Minibinder variants against the DUF951 domain-containing protein of Criibacterium

Target sequence: MEIKKSNEIAGKYLVLDNANEVASFIFQKQELEPYSNIKNGKWLSNFDYVSIYNIQTGINSSDLVDKIITLAINTCKKKQIRSLRSHIIKNNDEYKTILKSHGFKHCGFVNIEEIEYAAYELLVIPYVLGDRVMLKKEHPCGGNTFKISRLGMDIKLECEKCGSIVWLKRSDLNKRVKKRL

Starting binder sequence: MFFYNEYGQYYAFTEEEYLSGNYDPDSFGEPVELTEDQILEAMYYELREREGFSEEEVQLFLAFFRMFDEQ

Predicted complex (target, then binder):
């Protein structure tokens, strides 16, 4: 089994088994204009993203779809791409289940060529050193913007107004983030 | 061997440290910058050891990683 770039469509890849195409998918960093017009929701971040979509397989290939999504996530992590976005036809419940099993979140809806798609995002790298976040709860000094200065067992945040240190577990930080700056 | 943490940082690990599952970056010093070959090694271990992919599947994924262009 091998993967090749399509000669016809930029960002499209073909999965071949003994020279026979058994799957295809789009995986590319190029921004998608319809993603800027998401409706009934919002993306999790304004990070640069890669998109994966239009995964097409033969019969009985949910395992292959799962492996393609795993490939996409691992490639993003290793190439330091923080966000992975996708869009699917609303009635594709199998694909929705696979995306959700990998931690993708439903973010809203996008229209592409007058077709409405459900929009999903996974933050494959949710925090890095130097990130700035706005928290739901203000620091006593009145500031609510914090800089991440350490990523260990706990996450060290420094208030940008007064310099005070707050330590949060990852799960607590995830709940407290109001906006990623 | 090199391990990629959940924050996108690579650290040099012994095999024993890697298998322990206790990956506190504060315990491993500064993160390292990896060559492409070292990144592929880290990807190989994650796919084989954590995701349970076969050798054939992992080699397919590593070949894809090499061909992927950031546009």
């Amino acid at each position: 089994m091998e993967i090749k770039k399509s000669n016809e469509i930029a960002g499209k890849y073909l999965v071949l088994d003994n020279a026979n195409e058994v799957a295809s998918f789009i995986f590319q960093k190029q921004e998608l204009e319809p993603y800027s017009n998401i409706k009934n929701g919002k993306w999790l971040s304004n990070f640069d993203y890669v998109s994966i979509y239009n995964i097409q397989t033969g019969i009985n290939s949910s395992d292959l779809v799962d492996k393609i999504i795993t490939l996409a996530i691992n490639t993003c992590k290793k190439k330091q791409i923080r966000s992975l976005r996708s869009h699917i036809i609303k009635n594709n419940d199998e694909y929705k289940t696979i995306l959700k099993s990998h931690g993708f979140k439903h973010c809203g809806f996008v229209n592409i060529e007058e077709i409405e798609y459900a929009a999903y995002e996974l933050l494959v790298i949710p925090y890095v050193l130097g990130d700035r976040v706005m928290l739901k709860k203000e620091h006593p000094c009145g500031g609510n913007t914090f800089k991440i200065s350490r990523l260990g067992m706990d996450i060290k945040l420094e208030c940008e107004k007064c310099g005070s240190i707050v330590w949060l577990k990852r799960s607590d930080l995830n709940k407290r983030v109001k906006k990623r700056l | 061997m090199f391990f990629y943490n959940e924050y996108g940082q690579y650290y040099a690990f012994t095999e024993e440290e890697y298998l322990s599952g206790n990956y506190d970056p504060d315990s491993f010093g500064e993160p390292v910058e990896l060559t492409e070959d070292q990144i592929l090694e880290a990807m190989y271990y994650e796919l084989r050891e954590r995701e349970g992919f076969s050798e054939e599947e992992v080699q397919l994924f590593l070949a894809f990683f090499r061909m992927f262009d950031e546009q």

All structures and binding effects here are predictions from modelled interfaces, not measurements.

The first variant makes L60->R in the binder's third helix, where the leucine lies against target M1, E2 and I3. The mutation is computed to be strongly unfavorable, and the model finds no convincing bound arrangement. A charged side chain probably suits this partly nonpolar patch poorly. The starting binder remains the working design.

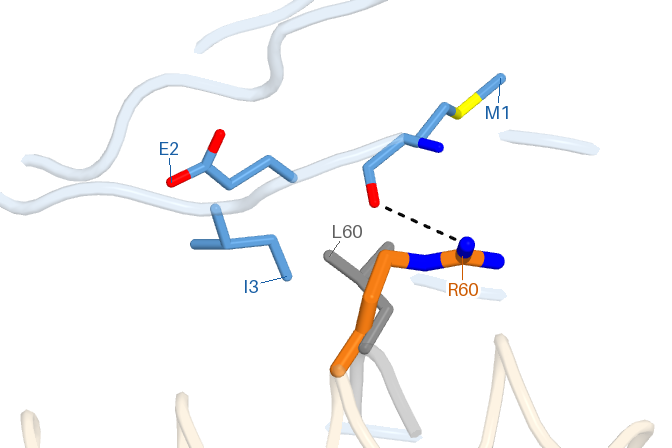
L60->R beside target M1, E2 and I3, with the old side chain gray, the new one orange and target residues blue. Only one of the repeated predictions is pictured each time, with dashes for its possible hydrogen bonds; the text goes by what most predictions agree on, which may be fewer bonds.

Y4->Q changes a first-strand tyrosine that rests on target K77 and K78 and hydrogen-bonds to the K77 backbone. This is computed to be favorable and becomes the working design. Glutamine keeps those contacts and adds a hydrogen bond to K78, while binder Y7 gains one to the target G152 backbone. A flexible amide may fit among the lysines better than a ring.

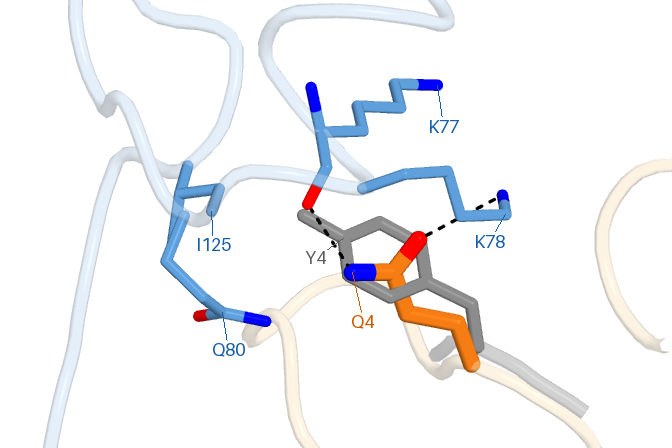
Y4->Q with target K77, K78, Q80 and I125.

L60->V/F64->L shrinks two residues of the third helix: L60, on the target's first residues, and F64, which sits among target I3, Y13, F25, F27, L71 and T75. The pair is computed to be neutral and is not kept. Valine retains the leucine's partners, and L64 loses only T75, suggesting that somewhat smaller nonpolar groups can cover this surface.

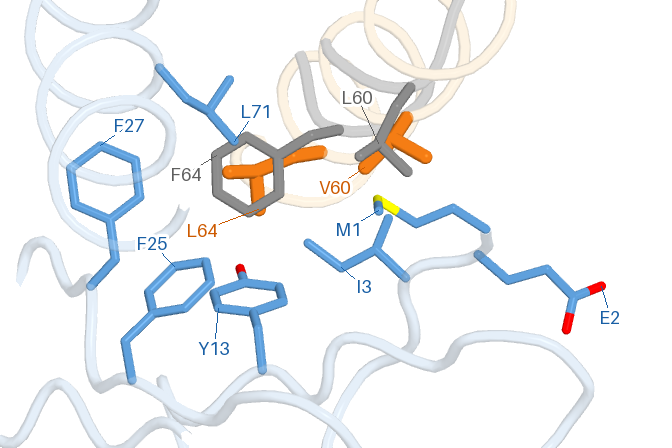
L60->V/F64->L with target M1, E2, I3, Y13, F25, F27 and L71.

R66->K alters a third-helix arginine with no lasting hold on the target. The computed effect is unfavorable, so arginine stays. Lysine makes no steady contact either. Elsewhere some contacts form and others disappear, including the hydrogen bond from binder Q4 to target K78, but nothing at position 66 explains the result.

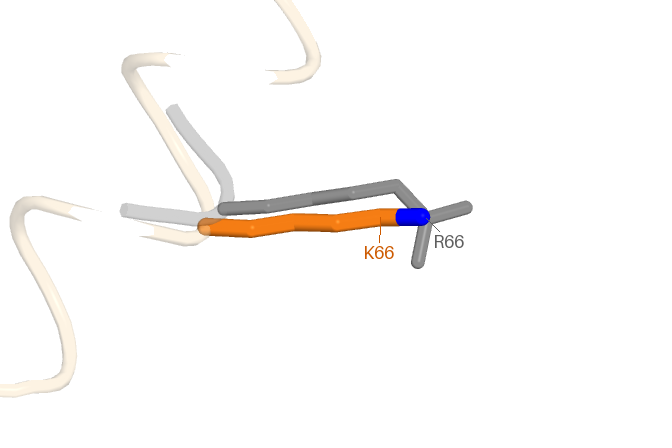
R66->K, with no target residue near enough to draw.

L60->K/F64->N returns to the leucine on target M1 to I3 and the phenylalanine in the aromatic patch around target Y13, F25 and F27. Together they are computed to be highly unfavorable and are dropped. No reliable complex emerges. Since the smaller nonpolar pair is tolerated, polarity is the likely problem, though the blame cannot be divided.

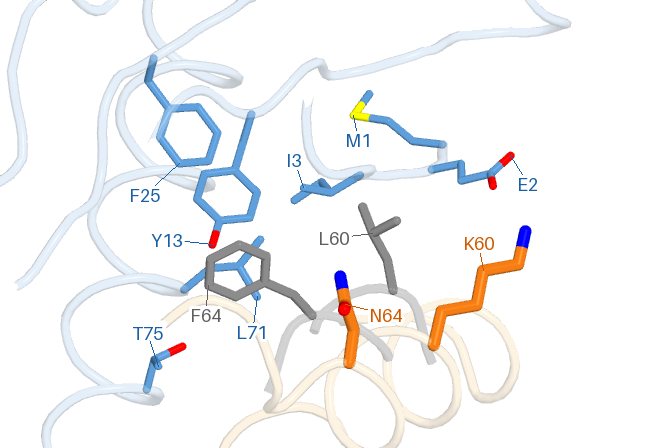
L60->K/F64->N with target M1, E2, I3, Y13, F25, L71 and T75.

F61->V removes a third-helix ring that lies across target T70 and L71. The variant is computed to be unfavorable and is set aside. Valine touches only L71, and is probably too short to span this face of the target helix.

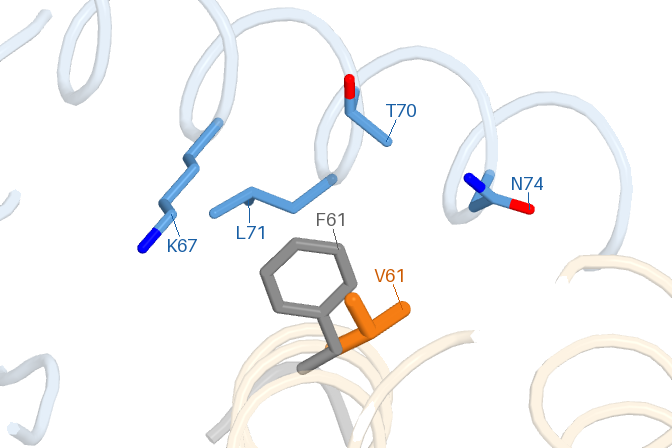
F61->V with target K67, T70, L71 and N74.

F53->W/E57->R changes a loop phenylalanine resting on target T70 and a third-helix glutamate salt-bridged to target K67. The combination is computed to be very unfavorable, and neither mutation is kept. The binder's placement becomes uncertain. Arginine could repel K67 and tryptophan could crowd T70, but the two effects are not separated.

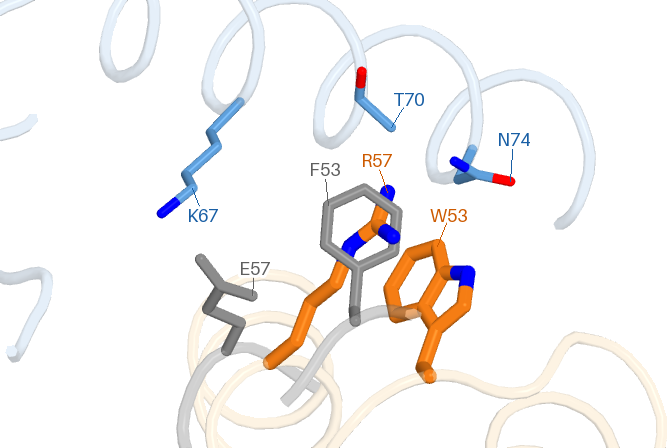
F53->W/E57->R with target K67, T70 and N74.

E6->Y replaces the glutamate in the loop between the first two strands, which forms a salt bridge with target R170. It is computed to be strongly unfavorable, leaving the working design unchanged. Tyrosine finds no stable partner, the binder shifts, and its Q4 loses contact with target K77 and the hydrogen bond to K78. The charge pair seems to help anchor this end of the binder.

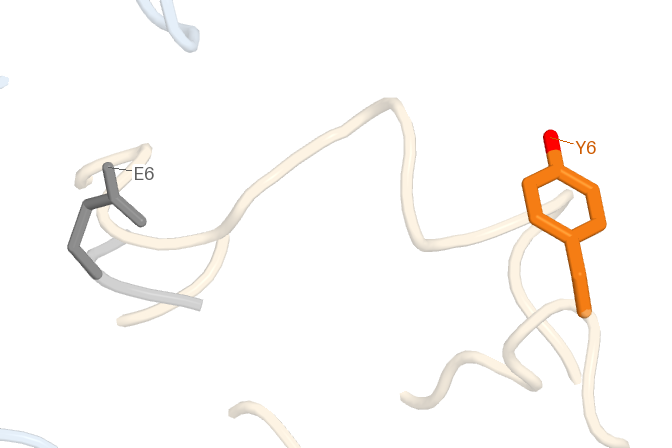
E6->Y, with the old binder laid onto the new pose and no target residue close enough to draw.

Q4->M/F61->I alters both the glutamine hydrogen-bonded to target K77 and K78 and the ring on target T70 and L71. The result is computed to be markedly unfavorable and is discarded. Methionine still lies against the lysines but cannot make the amide's hydrogen bonds, and isoleucine reaches only L71. Both losses may contribute.

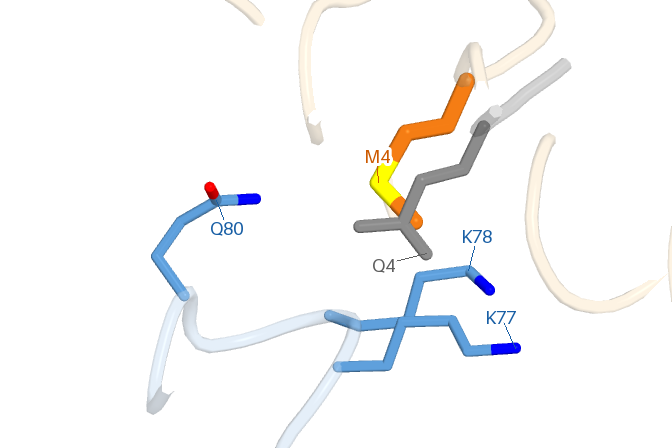
Q4->M with target K77, K78 and Q80.

P25->Y/F65->Y swaps a loop proline with no steady target contact and a third-helix phenylalanine that touches target T75, K78 and K79. This pair is computed to be favorable, and both mutations enter the working design. Y25 reaches target G152. Y65 loses T75 but keeps the lysines and a backbone hydrogen bond to K79, and binder Y7 gains contact with target R170. The added surface near G152 is a plausible benefit, though neither mutation is tested alone.

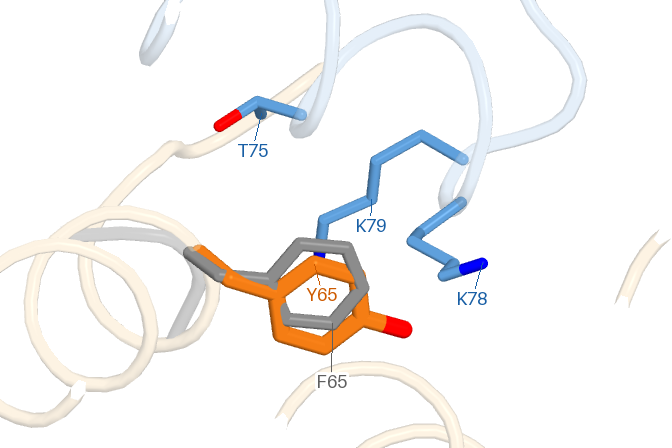
F65->Y with target T75, K78 and K79.

D26->N removes the charge from a loop aspartate that is salt-bridged to target R150. It is computed to make little difference, and aspartate is retained. Asparagine lies against R150 and hydrogen-bonds to it, which may compensate for the lost charge pair.

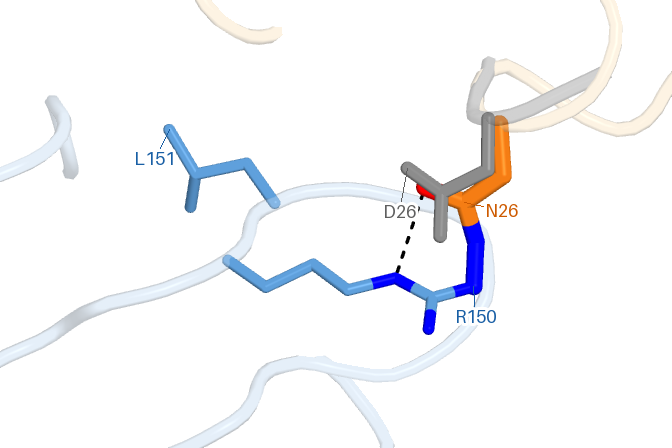
D26->N with target R150 and L151.

D26->K reverses the charge of the same partner of target R150. This too is computed to be neutral and is not adopted. Lysine only grazes R150, so the salt bridge appears dispensable, and the earlier asparagine may have had little to compensate for.

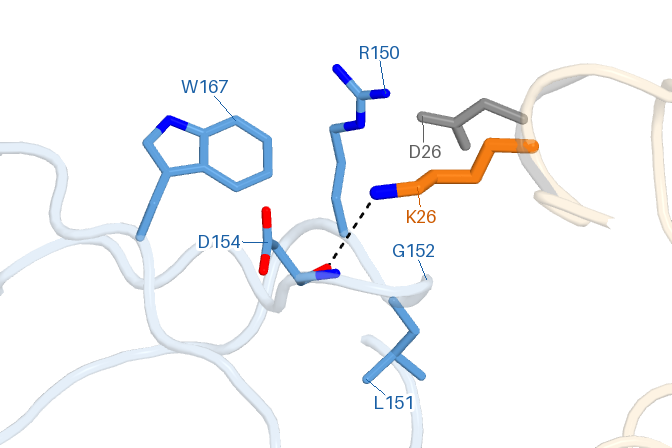
D26->K with target R150, L151, G152, D154 and W167.

Y23->M/E70->P changes a loop tyrosine that just brushes target M153 and a glutamate in the binder's tail that rests on target K79. The variant is computed to be favorable and is carried forward whole. M23 has no persistent contact, while P70 touches target K29 as well as K79. Binder Y25 now contacts M153 and hydrogen-bonds to the G152 backbone. A stiffer tail or a better-seated loop could account for the gain.

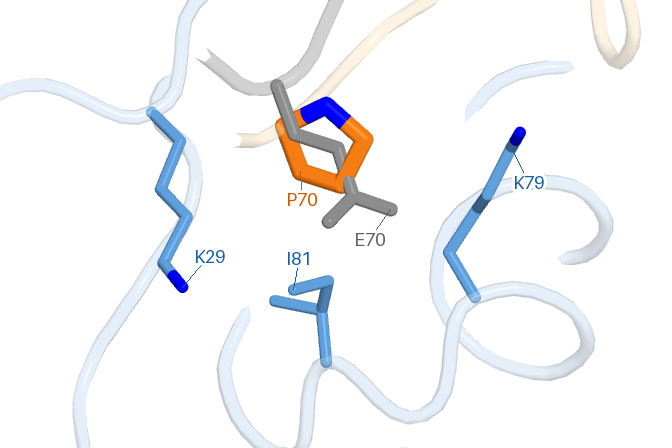
E70->P with target K29, K79 and I81.

E6->D/F68->M shortens the acid paired with target R170 and replaces a ring just past the third helix that contacts target F27, V50, T75 and K79. These mutations are computed to be unfavorable and are left out. Aspartate keeps the salt bridge, but M68 loses V50 and the backbone hydrogen bond to K79. Binder Y7 and Y25 also lose contacts, so the cost could arise at either site.

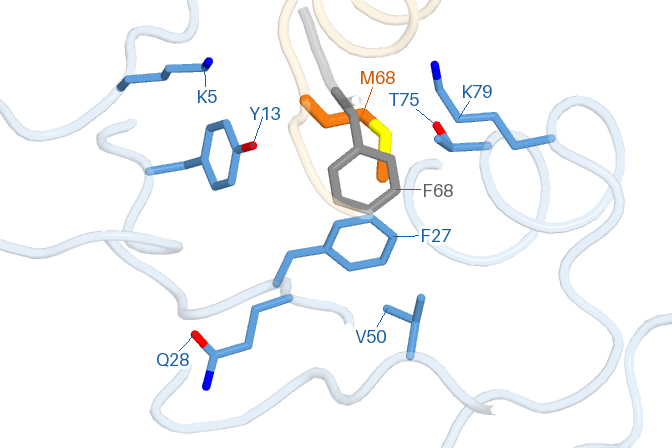
F68->M with target K5, Y13, F27, Q28, V50, T75 and K79.

E46->R/Y65->F changes a second-helix glutamate salt-bridged to target K78, along with the tyrosine on target K78 and K79. The computed outcome is strongly unfavorable, and the working design stands. F65 keeps the tyrosine's contacts, whereas R46 gives up the salt bridge and puts positive charge near target K77. Binder Y25 and D26 also lose hydrogen bonds to the target backbone. The charge reversal is the likelier cause, although it is not isolated.

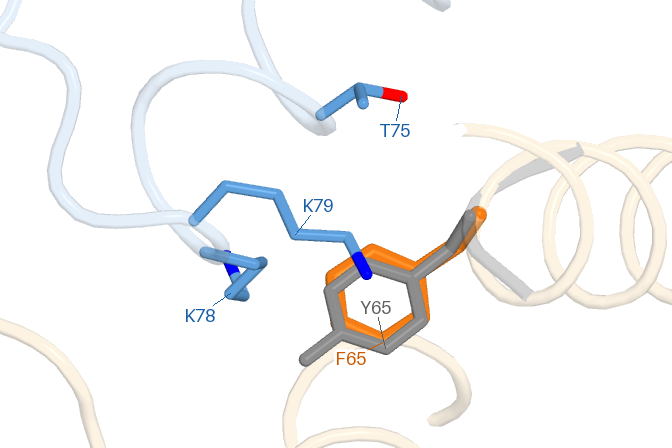
Y65->F with target T75, K78 and K79.

I39->A/E57->A trims a second-helix isoleucine lying on target K78 and the glutamate paired with target K67. This variant is computed to be highly unfavorable and is not taken up. Neither alanine holds the target, and binder E6 and Y10 lose their salt bridge to R170 and contact with K78, respectively. Removing both supports may loosen the wider interface.

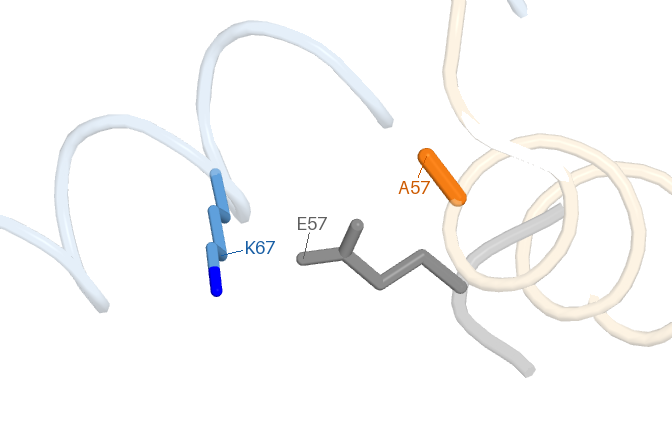
E57->A with target K67.

F61->I, now on its own, replaces the ring that spans target K67, T70 and L71 in the working design. It is computed to be unfavorable, so phenylalanine stays. Like valine, isoleucine touches only L71, suggesting that the position needs the ring's reach as well as its nonpolar character.

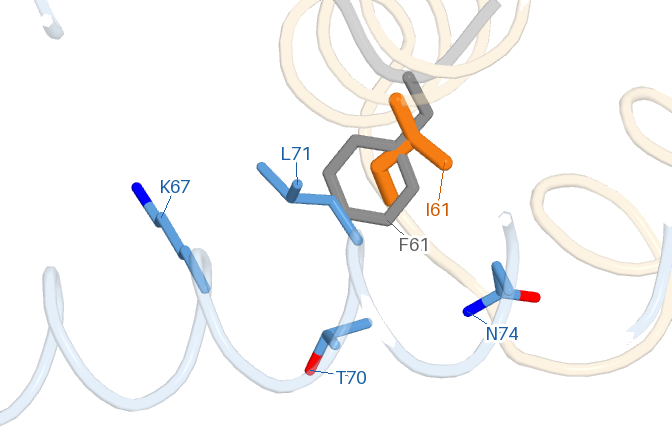
F61->I with target K67, T70, L71 and N74.

The best design carries Y4->Q/Y23->M/P25->Y/F65->Y/E70->P. It is computed to be far more favorable than the start, with a confidently modelled interface.

Final binder sequence: MFFQNEYGQYYAFTEEEYLSGNMDYDSFGEPVELTEDQILEAMYYELREREGFSEEEVQLFLAFYRMFDPQ

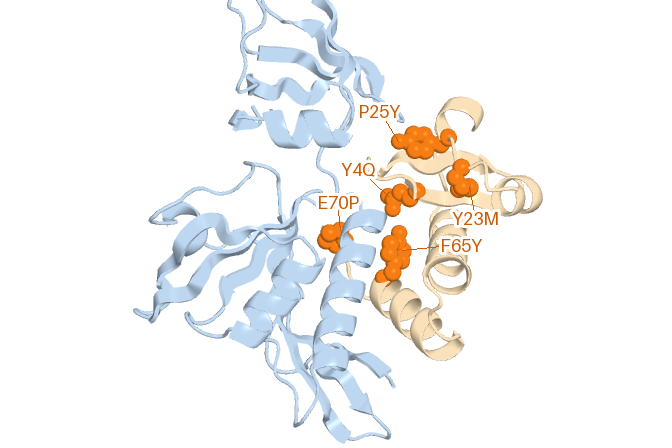
The final complex, with the target pale blue, the binder pale orange and side chains that differ from the start as orange spheres.

The predictions favor a nonpolar face on the binder's third helix and the residues just after it. Binder positions 60 and 64 cover the target's first residues and the patch around Y13, F25 and F27. They tolerate a modest reduction in size, but arginine at 60 or a polar pair fares badly. Position 61 does best with phenylalanine across target K67, T70 and L71. The evidence for binder F68, which reaches target V50, comes only from a paired mutation.

Around that face, the predictions favor acids opposite the target's basic residues: binder E6 at R170, E46 at K78 and E57 at K67. Variants that remove or reverse these charges are all strongly unfavorable, though only position 6 is tested alone. Charge at binder 26 matters little. Target K78 is also surrounded by binder Q4, Y10, I39, M43 and Y65, with a hydrogen-bonding amide preferred at position 4. Binder Y7 and Y25 extend the interface to the target loop at G152, and Y25, Y65, M23 and P70 are supported as the pairs in which they arrive. The models argue against polar groups on the nonpolar face, short branched residues at 61, lysine in place of R66, and positive charge facing target K67, K77 or K78.